This site asks a binder to handle charge and hydrophobicity side by side. Exposed loops carry several carboxylates around a leucine and a phenylalanine, and the neighbouring helices add more acid. Covering the nonpolar side chains is favorable, but any carboxylate buried along with them loses its water and needs something in return.

The target is an ImmA/IrrE family metallo-endopeptidase from Eubacteriales, possibly just one domain of it, and the binder is a 121-residue nanobody. Nothing here has been tested at the bench: the structures and all effects on binding are computed.

Target sequence: MRIPEKVKVLYKEYRISEQVNLHDEKGELFGQIHYLPQEIVLNADAAEEQKKATLVHEIVHALDEMYNIGLKEKQVEKLGTALYMLQKDNPGLFSE

Starting nanobody: QVQLVESGGGLVQAGGSLRLSCAASGRTDDIYGMGWFRQAPGKEREFVAVVIWSSGRTDYAHSVKGRFTISRDNAKNTVYLQMNSLKPEDTAVYYCAVKMPLNSHRMSYYWGQGTQVTVSS

Numbering is sequential along each chain, so these are not Kabat or IMGT positions. Substitutions are always in the binder, and each design is made from the parent, meaning the best design up to that point.

At the start, the binder's CDR3 lies along the target's D24–G31 loop and reaches the helix residues H57 and E77. CDR2 meets the target's D45, while Y32 in CDR1 spans the target's E28, F30, N43, D45 and A46.

The first design is I52L+S55D, both in CDR2, where I52 rests against the target's D45 and S55 grazes it. Binding is predicted to be far worse than the parent's, and no reliable complex emerges. A new carboxylate beside D45 could be repelled, although leucine's different branching could also be responsible.

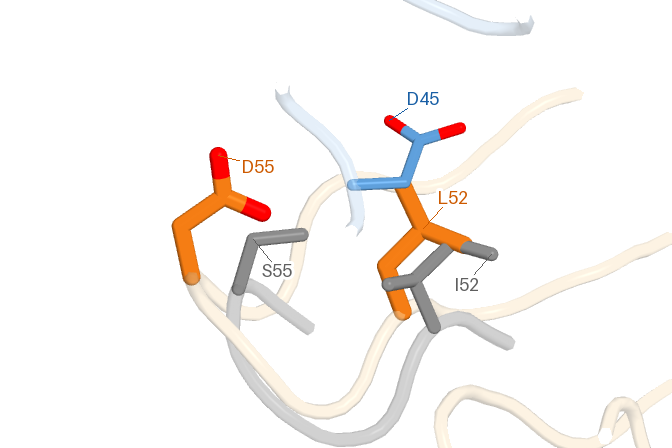
I52L+S55D near the target's D45, with old side chains in gray, new ones in orange and target residues in blue. Throughout, dashed lines are the polar contacts of just the one model drawn; only those that persist from model to model count as bonds in the text.

H105Y changes a CDR3 histidine that lies against the target's L29, pairs backbone to backbone with F30 and hydrogen bonds to the G31 backbone. It is predicted to enhance affinity and becomes the parent. Tyrosine keeps only the F30 pairing, but the interface shifts around it. The binder's R57 now touches the target's V20, S104 hydrogen bonds to E77, and R106 bonds to the G27 backbone. Meanwhile, the binder's Y32, N103 and S104 lose hydrogen bonds to the target's N43, E77 and T54, respectively. The benefit may come from this overall reseating.

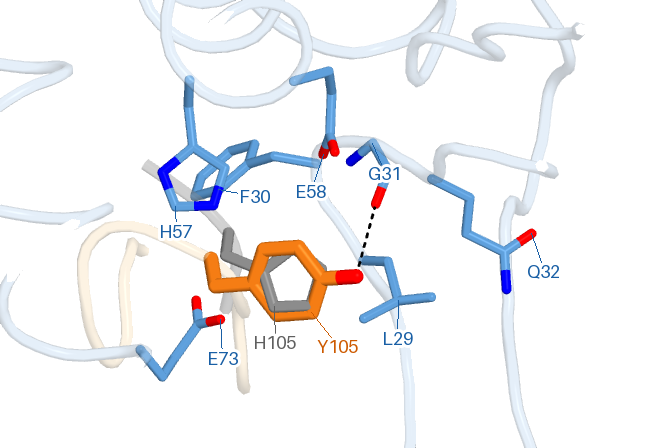
H105Y with the target's L29, F30, G31, H57 and E73.

R57K+Y105H shortens the CDR2 arginine that touches the target's V20 and forms a salt bridge with D45, and restores histidine where Y105 pairs with the F30 backbone. With the parent as the baseline, predicted affinity drops sharply, and the binder cannot be placed with confidence. The reversion presumably gives back the earlier gain. Lysine may add to the loss, since it keeps the charge without arginine's reach or flat guanidinium group.

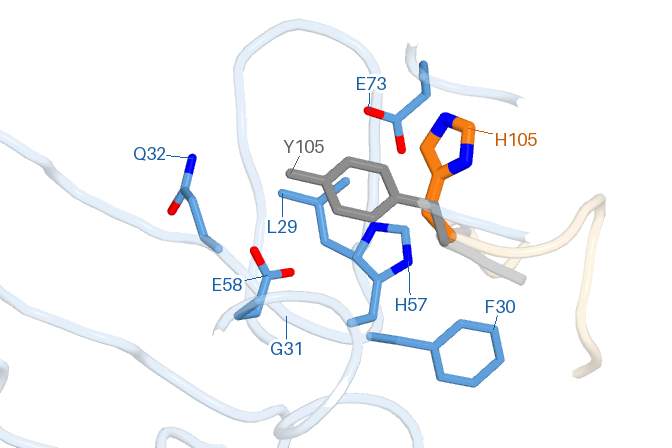
Y105H with the target's L29, F30, G31, H57 and E73.

P101V replaces the CDR3 proline that sits against the target's F30. Modelled binding is much worse than the parent's, with no dependable binding geometry. Valine is similarly small and nonpolar, so the likely loss is the ring itself, which both restrains the loop and offers a good surface to an aromatic side chain.

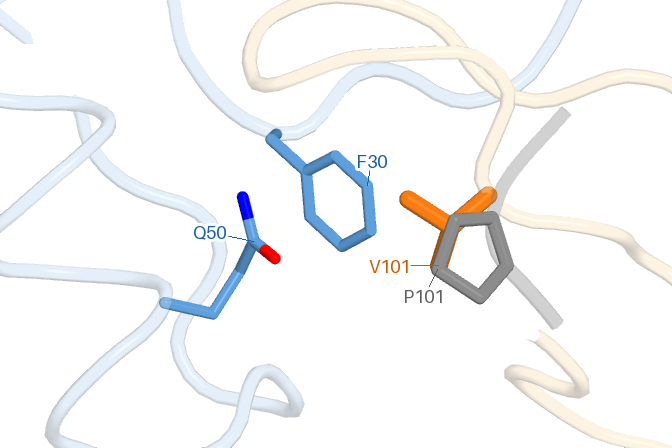
P101V beside the target's F30 and Q50.

I52T+S54D+Y105L alters the binder's I52 contact with the target's D45, the S54 hydrogen bond to the D45 backbone, and the residue paired with F30. The set is predicted to reduce affinity greatly and gives no credible docking. Aspartate at 54 is a reasonable suspect, because it cannot donate a side-chain hydrogen bond and brings negative charge to D45, but the effects cannot be separated.

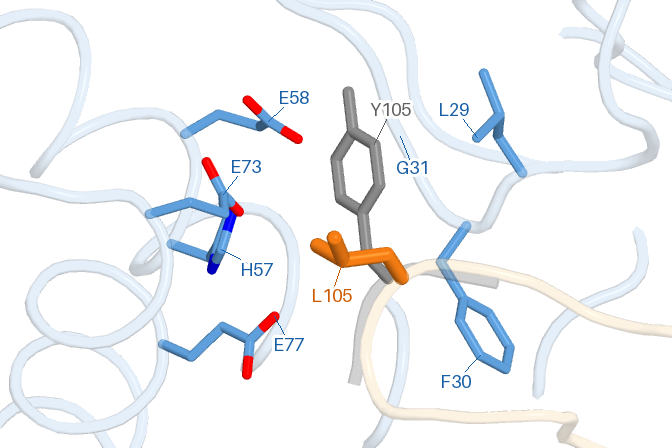
Y105L with the target's L29, F30, H57, E73 and E77.

Next is Y32F+S55T+M107L. In the parent, Y32 touches the target's F30 and S55 has no lasting contact, while M107 pairs with the E28 backbone and lies against E28, F30 and N43. The combination raises predicted affinity, and all three substitutions are carried forward.

F32 now covers the target's F30, D45 and A46, and T55 brushes A44 and D45. L107 keeps methionine's interactions apart from N43. Elsewhere, the binder's S54 gains contact with the target's A47, and R106 loses its bond to G27. Shedding an unpaired hydroxyl and using a less flexible aliphatic side chain could both suit the patch around F30, though no single substitution can be credited.

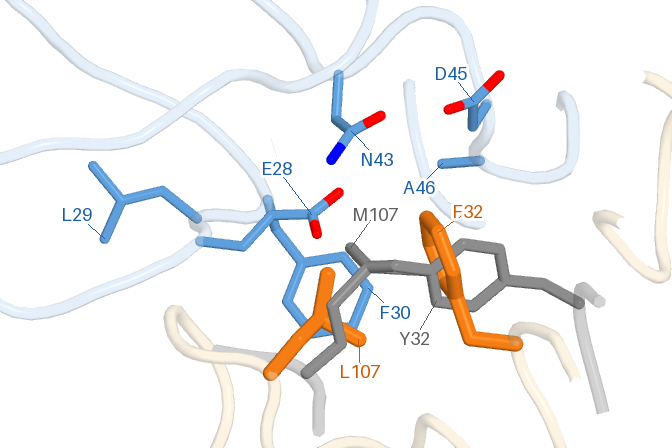
Y32F+M107L with the target's E28, F30, N43, D45 and A46.

F32L+R106Q+L107V changes both of those nonpolar contacts with the target's F30, plus R106, which forms a salt bridge with the target's D24 and lies along K26 and L29. Binding is expected to be far worse than the parent's, and the model finds no convincing arrangement. Smaller side chains probably cover F30 less well, and glutamine cannot supply the charge that pairs with D24.

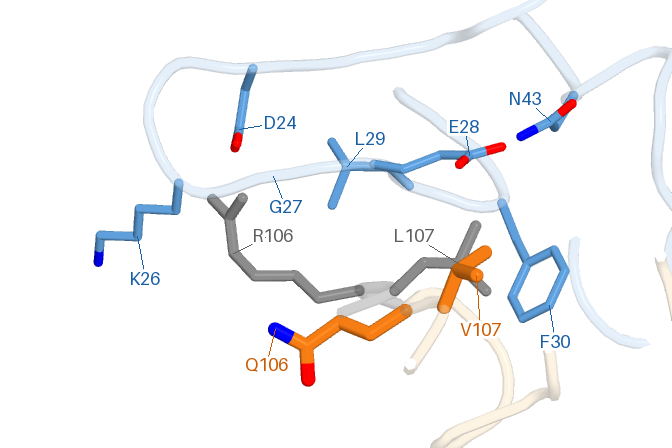
R106Q+L107V with the target's D24, K26, E28, L29 and F30.

Y105D puts an acid in place of the tyrosine, which in this parent touches the target's E73 as well as pairing with F30. It is predicted to preserve affinity at about the same level, and the parent stays. The backbone pairing survives, while the carboxylate ends up near the like charges of the target's E73 and E77. That such a placement is tolerated suggests that the main chain does much of the work here.

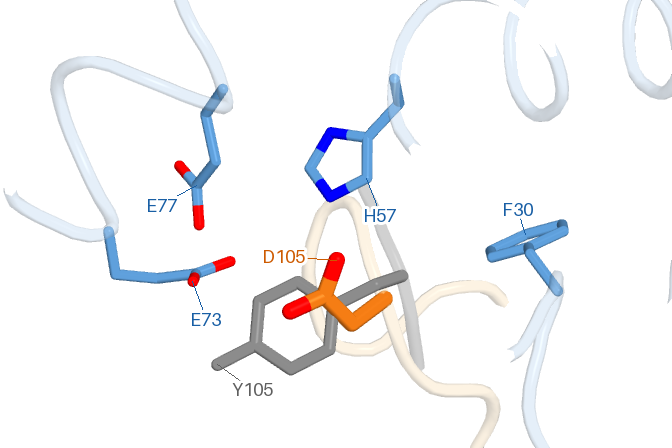
Y105D with the target's F30, H57, E73 and E77.

Y105F removes only the hydroxyl from the same residue, whose ring meets the target's E73. It keeps predicted affinity near baseline and does not displace the parent. Phenylalanine retains both the E73 contact and the F30 pairing, so the hydroxyl appears to add little.

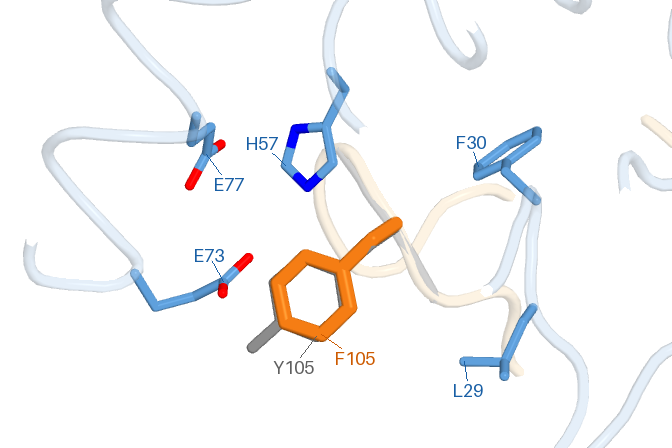
Y105F with the target's L29, F30, H57, E73 and E77.

D59F+Y105T combines another replacement of that tyrosine with a change at CDR2's D59, which only skims the target's N21. Computed binding is much worse than the parent's. F59 makes just a glancing contact with the target's V20, and T105 keeps the F30 pairing but loses E73. Aspartate also gave up that packing without penalty, so it is an unlikely explanation. Threonine's β-branch or a poorly buried F59 might be the problem.

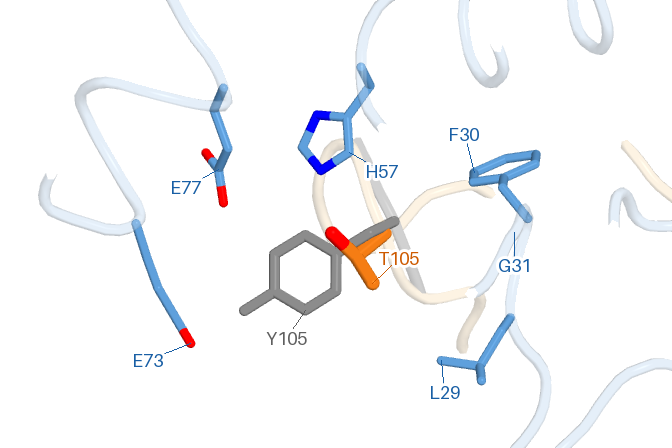
Y105T with the target's L29, F30, H57, E73 and E77.

I52F+D59N enlarges the residue against the target's D45 and neutralizes the one near N21. The pair is predicted to reduce affinity relative to the parent. F52 still touches D45, N59 has no persistent partner, and the binder's S54 gains a hydrogen bond to the target's A47 backbone. These contacts do not readily explain the loss.

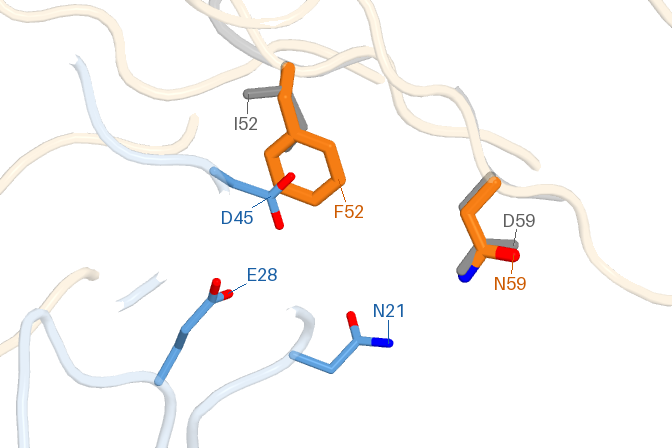
I52F+D59N with the target's N21, E28 and D45.

L107R introduces a positive charge where leucine pairs with the backbone of the target's E28 and lies against E28 and F30. Predicted affinity falls far below the parent's, and no trustworthy complex forms. A nearby glutamate is evidently not enough to favor arginine. This position probably needs nonpolar contact with F30, and the binder's K99 already gives E28 a counter-charge.

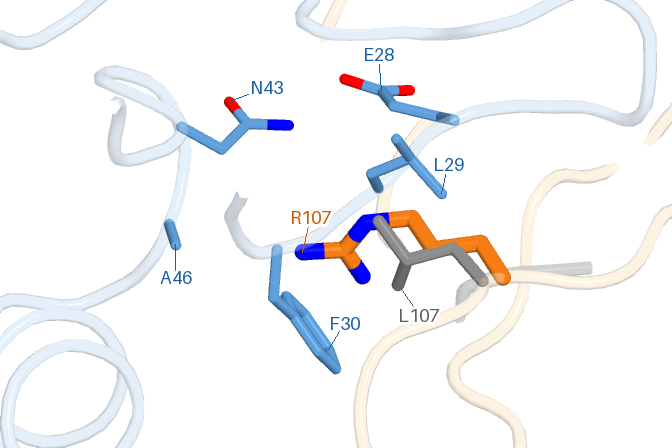
L107R with the target's E28, L29, F30, N43 and A46.

F32Y+D59Y+R106I returns a hydroxyl to the ring over the target's F30, D45 and A46, enlarges the residue near N21, and removes the arginine paired with D24. Binding is predicted to be far worse than the parent's, with the binder's placement left uncertain. Tyrosine at 32 was compatible with earlier complexes, which makes the missing D24 salt bridge a plausible cause, though an unproven one.

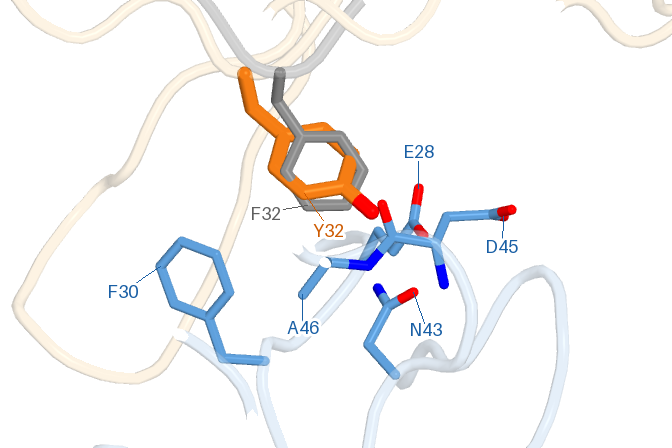
F32Y with the target's E28, F30, N43, D45 and A46.

F32Y+R57F+S104D pairs the same reversion with changes to R57, the partner of the target's V20 and D45, and S104, which touches and hydrogen bonds to E77. It is predicted to reduce affinity severely and yields no well-defined complex. The electrostatics look unfavorable at both ends, since D45 loses a counter-charge and E77 is offered a carboxylate in place of a hydroxyl.

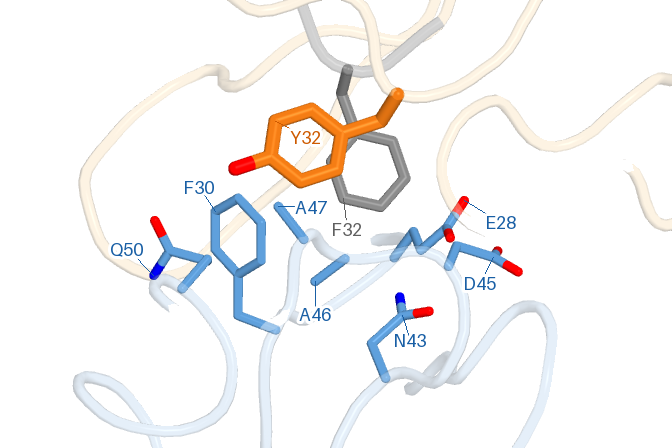
F32Y with the target's F30, N43, D45, A46 and A47.

D59N+Y105P changes the binder's light contact with the target's N21 and the residue that meets F30 and E73. Against the parent, it lowers predicted affinity greatly, and the model cannot settle on a bound structure. Proline lacks an amide hydrogen and restricts the backbone, so it could disrupt the F30 pairing. D59N was also in an earlier losing design and may contribute.

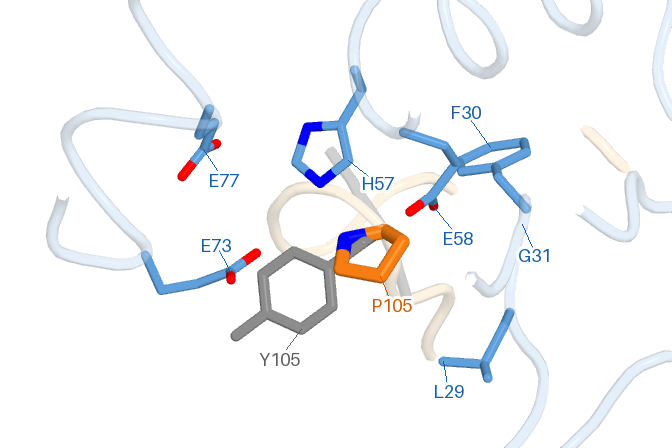
Y105P with the target's L29, F30, G31, H57 and E73.

R57S by itself truncates the arginine that touches the target's V20 and pairs with D45. Modelled binding is much worse than the parent's. Serine makes no sustained contact with the target, so this is fairly direct evidence that arginine's reach and charge matter. It also fits the losses in the designs carrying lysine or phenylalanine here.

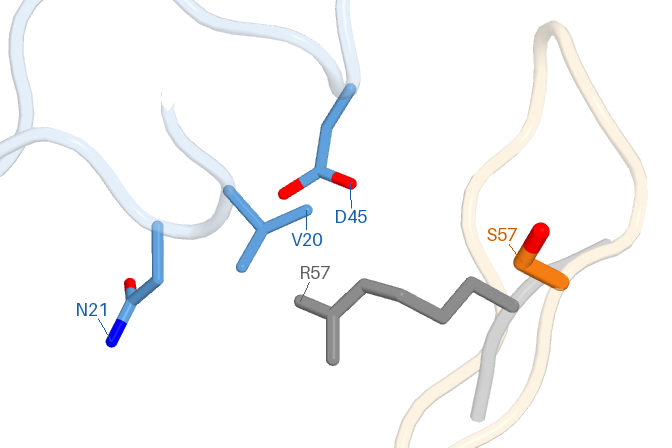
R57S with the target's V20, N21 and D45.

L107P places proline at the residue that lies against the target's E28 and F30 and pairs with the E28 backbone. A large reduction in affinity is predicted. Proline still touches both residues, but the backbone hydrogen bond is gone. The binder's N103 and S104 make new backbone bonds to the target's Q50 and T54, and S104 moves from E77 toward H57, while the binder's S54 leaves A47. Nonpolar contact alone seems insufficient when the main chain cannot pair.

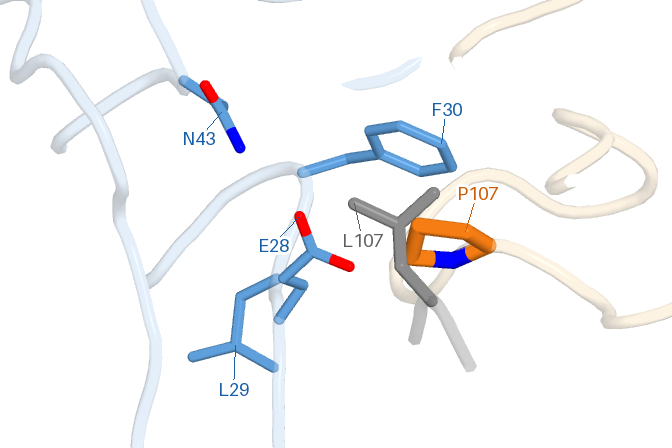
L107P with the target's E28, L29, F30 and N43.

W53F+Y109W swaps aromatics in CDR2 and CDR3, neither of which has a steady contact with the target. With the parent as the baseline, it raises predicted affinity and becomes the new parent. Neither new ring engages the target consistently, so the contacts offer no explanation. An effect on loop conformation is possible, from either substitution or both.

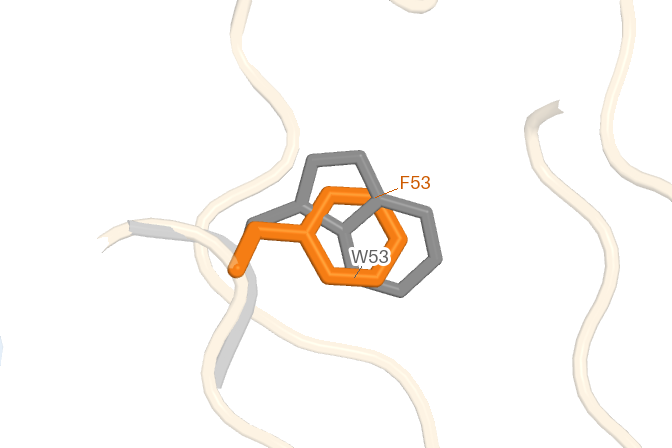
W53F, with no target residue near enough to be drawn.

F32L+I52V+K99R trims F32, which covers the target's F30, D45 and A46, and I52, which also touches D45. It also replaces the CDR3 lysine that lies against E28 and forms a salt bridge with it. Binding is predicted to be far worse than the parent's. L32 keeps F30 and A46 but loses D45, and V52 stays on D45. R99 pairs with both E28 and D45, now lying against the latter. The extra salt bridge may not repay the loss of snug packing, or the arginine may itself fit poorly.

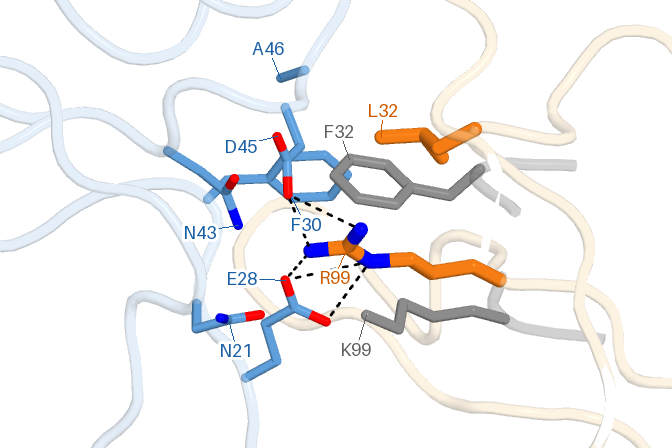
F32L+K99R with the target's E28, F30, N43, D45 and A46.

The best design overall is therefore the start plus Y32F+W53F+S55T+H105Y+M107L+Y109W. It is predicted to bind far better than the starting nanobody, although confidence in its modelled interface is only moderate.

Final nanobody: QVQLVESGGGLVQAGGSLRLSCAASGRTDDIFGMGWFRQAPGKEREFVAVVIFSTGRTDYAHSVKGRFTISRDNAKNTVYLQMNSLKPEDTAVYYCAVKMPLNSYRLSWYWGQGTQVTVSS

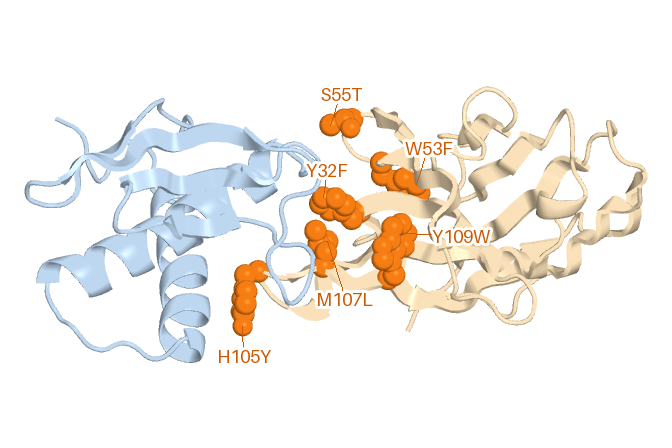
The final complex, with the target in pale blue, the binder in pale orange and side chains that differ from the start as orange spheres.

For this target, the predictions favor a nonpolar cluster around its F30, supplied by the binder's F32, P101 and L107. They also favor backbone hydrogen bonds from binder positions 105 and 107 to the target's F30 and E28. Tyrosine, phenylalanine and aspartate fare about equally at 105, while 107 does best among the variants tried with leucine.

Around that core, the favored designs meet the target's acids with specific cations: R57 for D45, K99 for E28 and R106 for D24. The case for R57 is the clearest, since the other two were changed only in combinations. These designs also keep the binder's I52 and S54 against the target's D45, and a small, neutral S104 beside E77.

The predictions argue against proline at the backbone-pairing positions, a charge at 107, and giving up P101 or R57. With less certainty, they also disfavor a smaller side chain at 32 and new carboxylates at binder positions 54, 55 or 104, which face the target's own.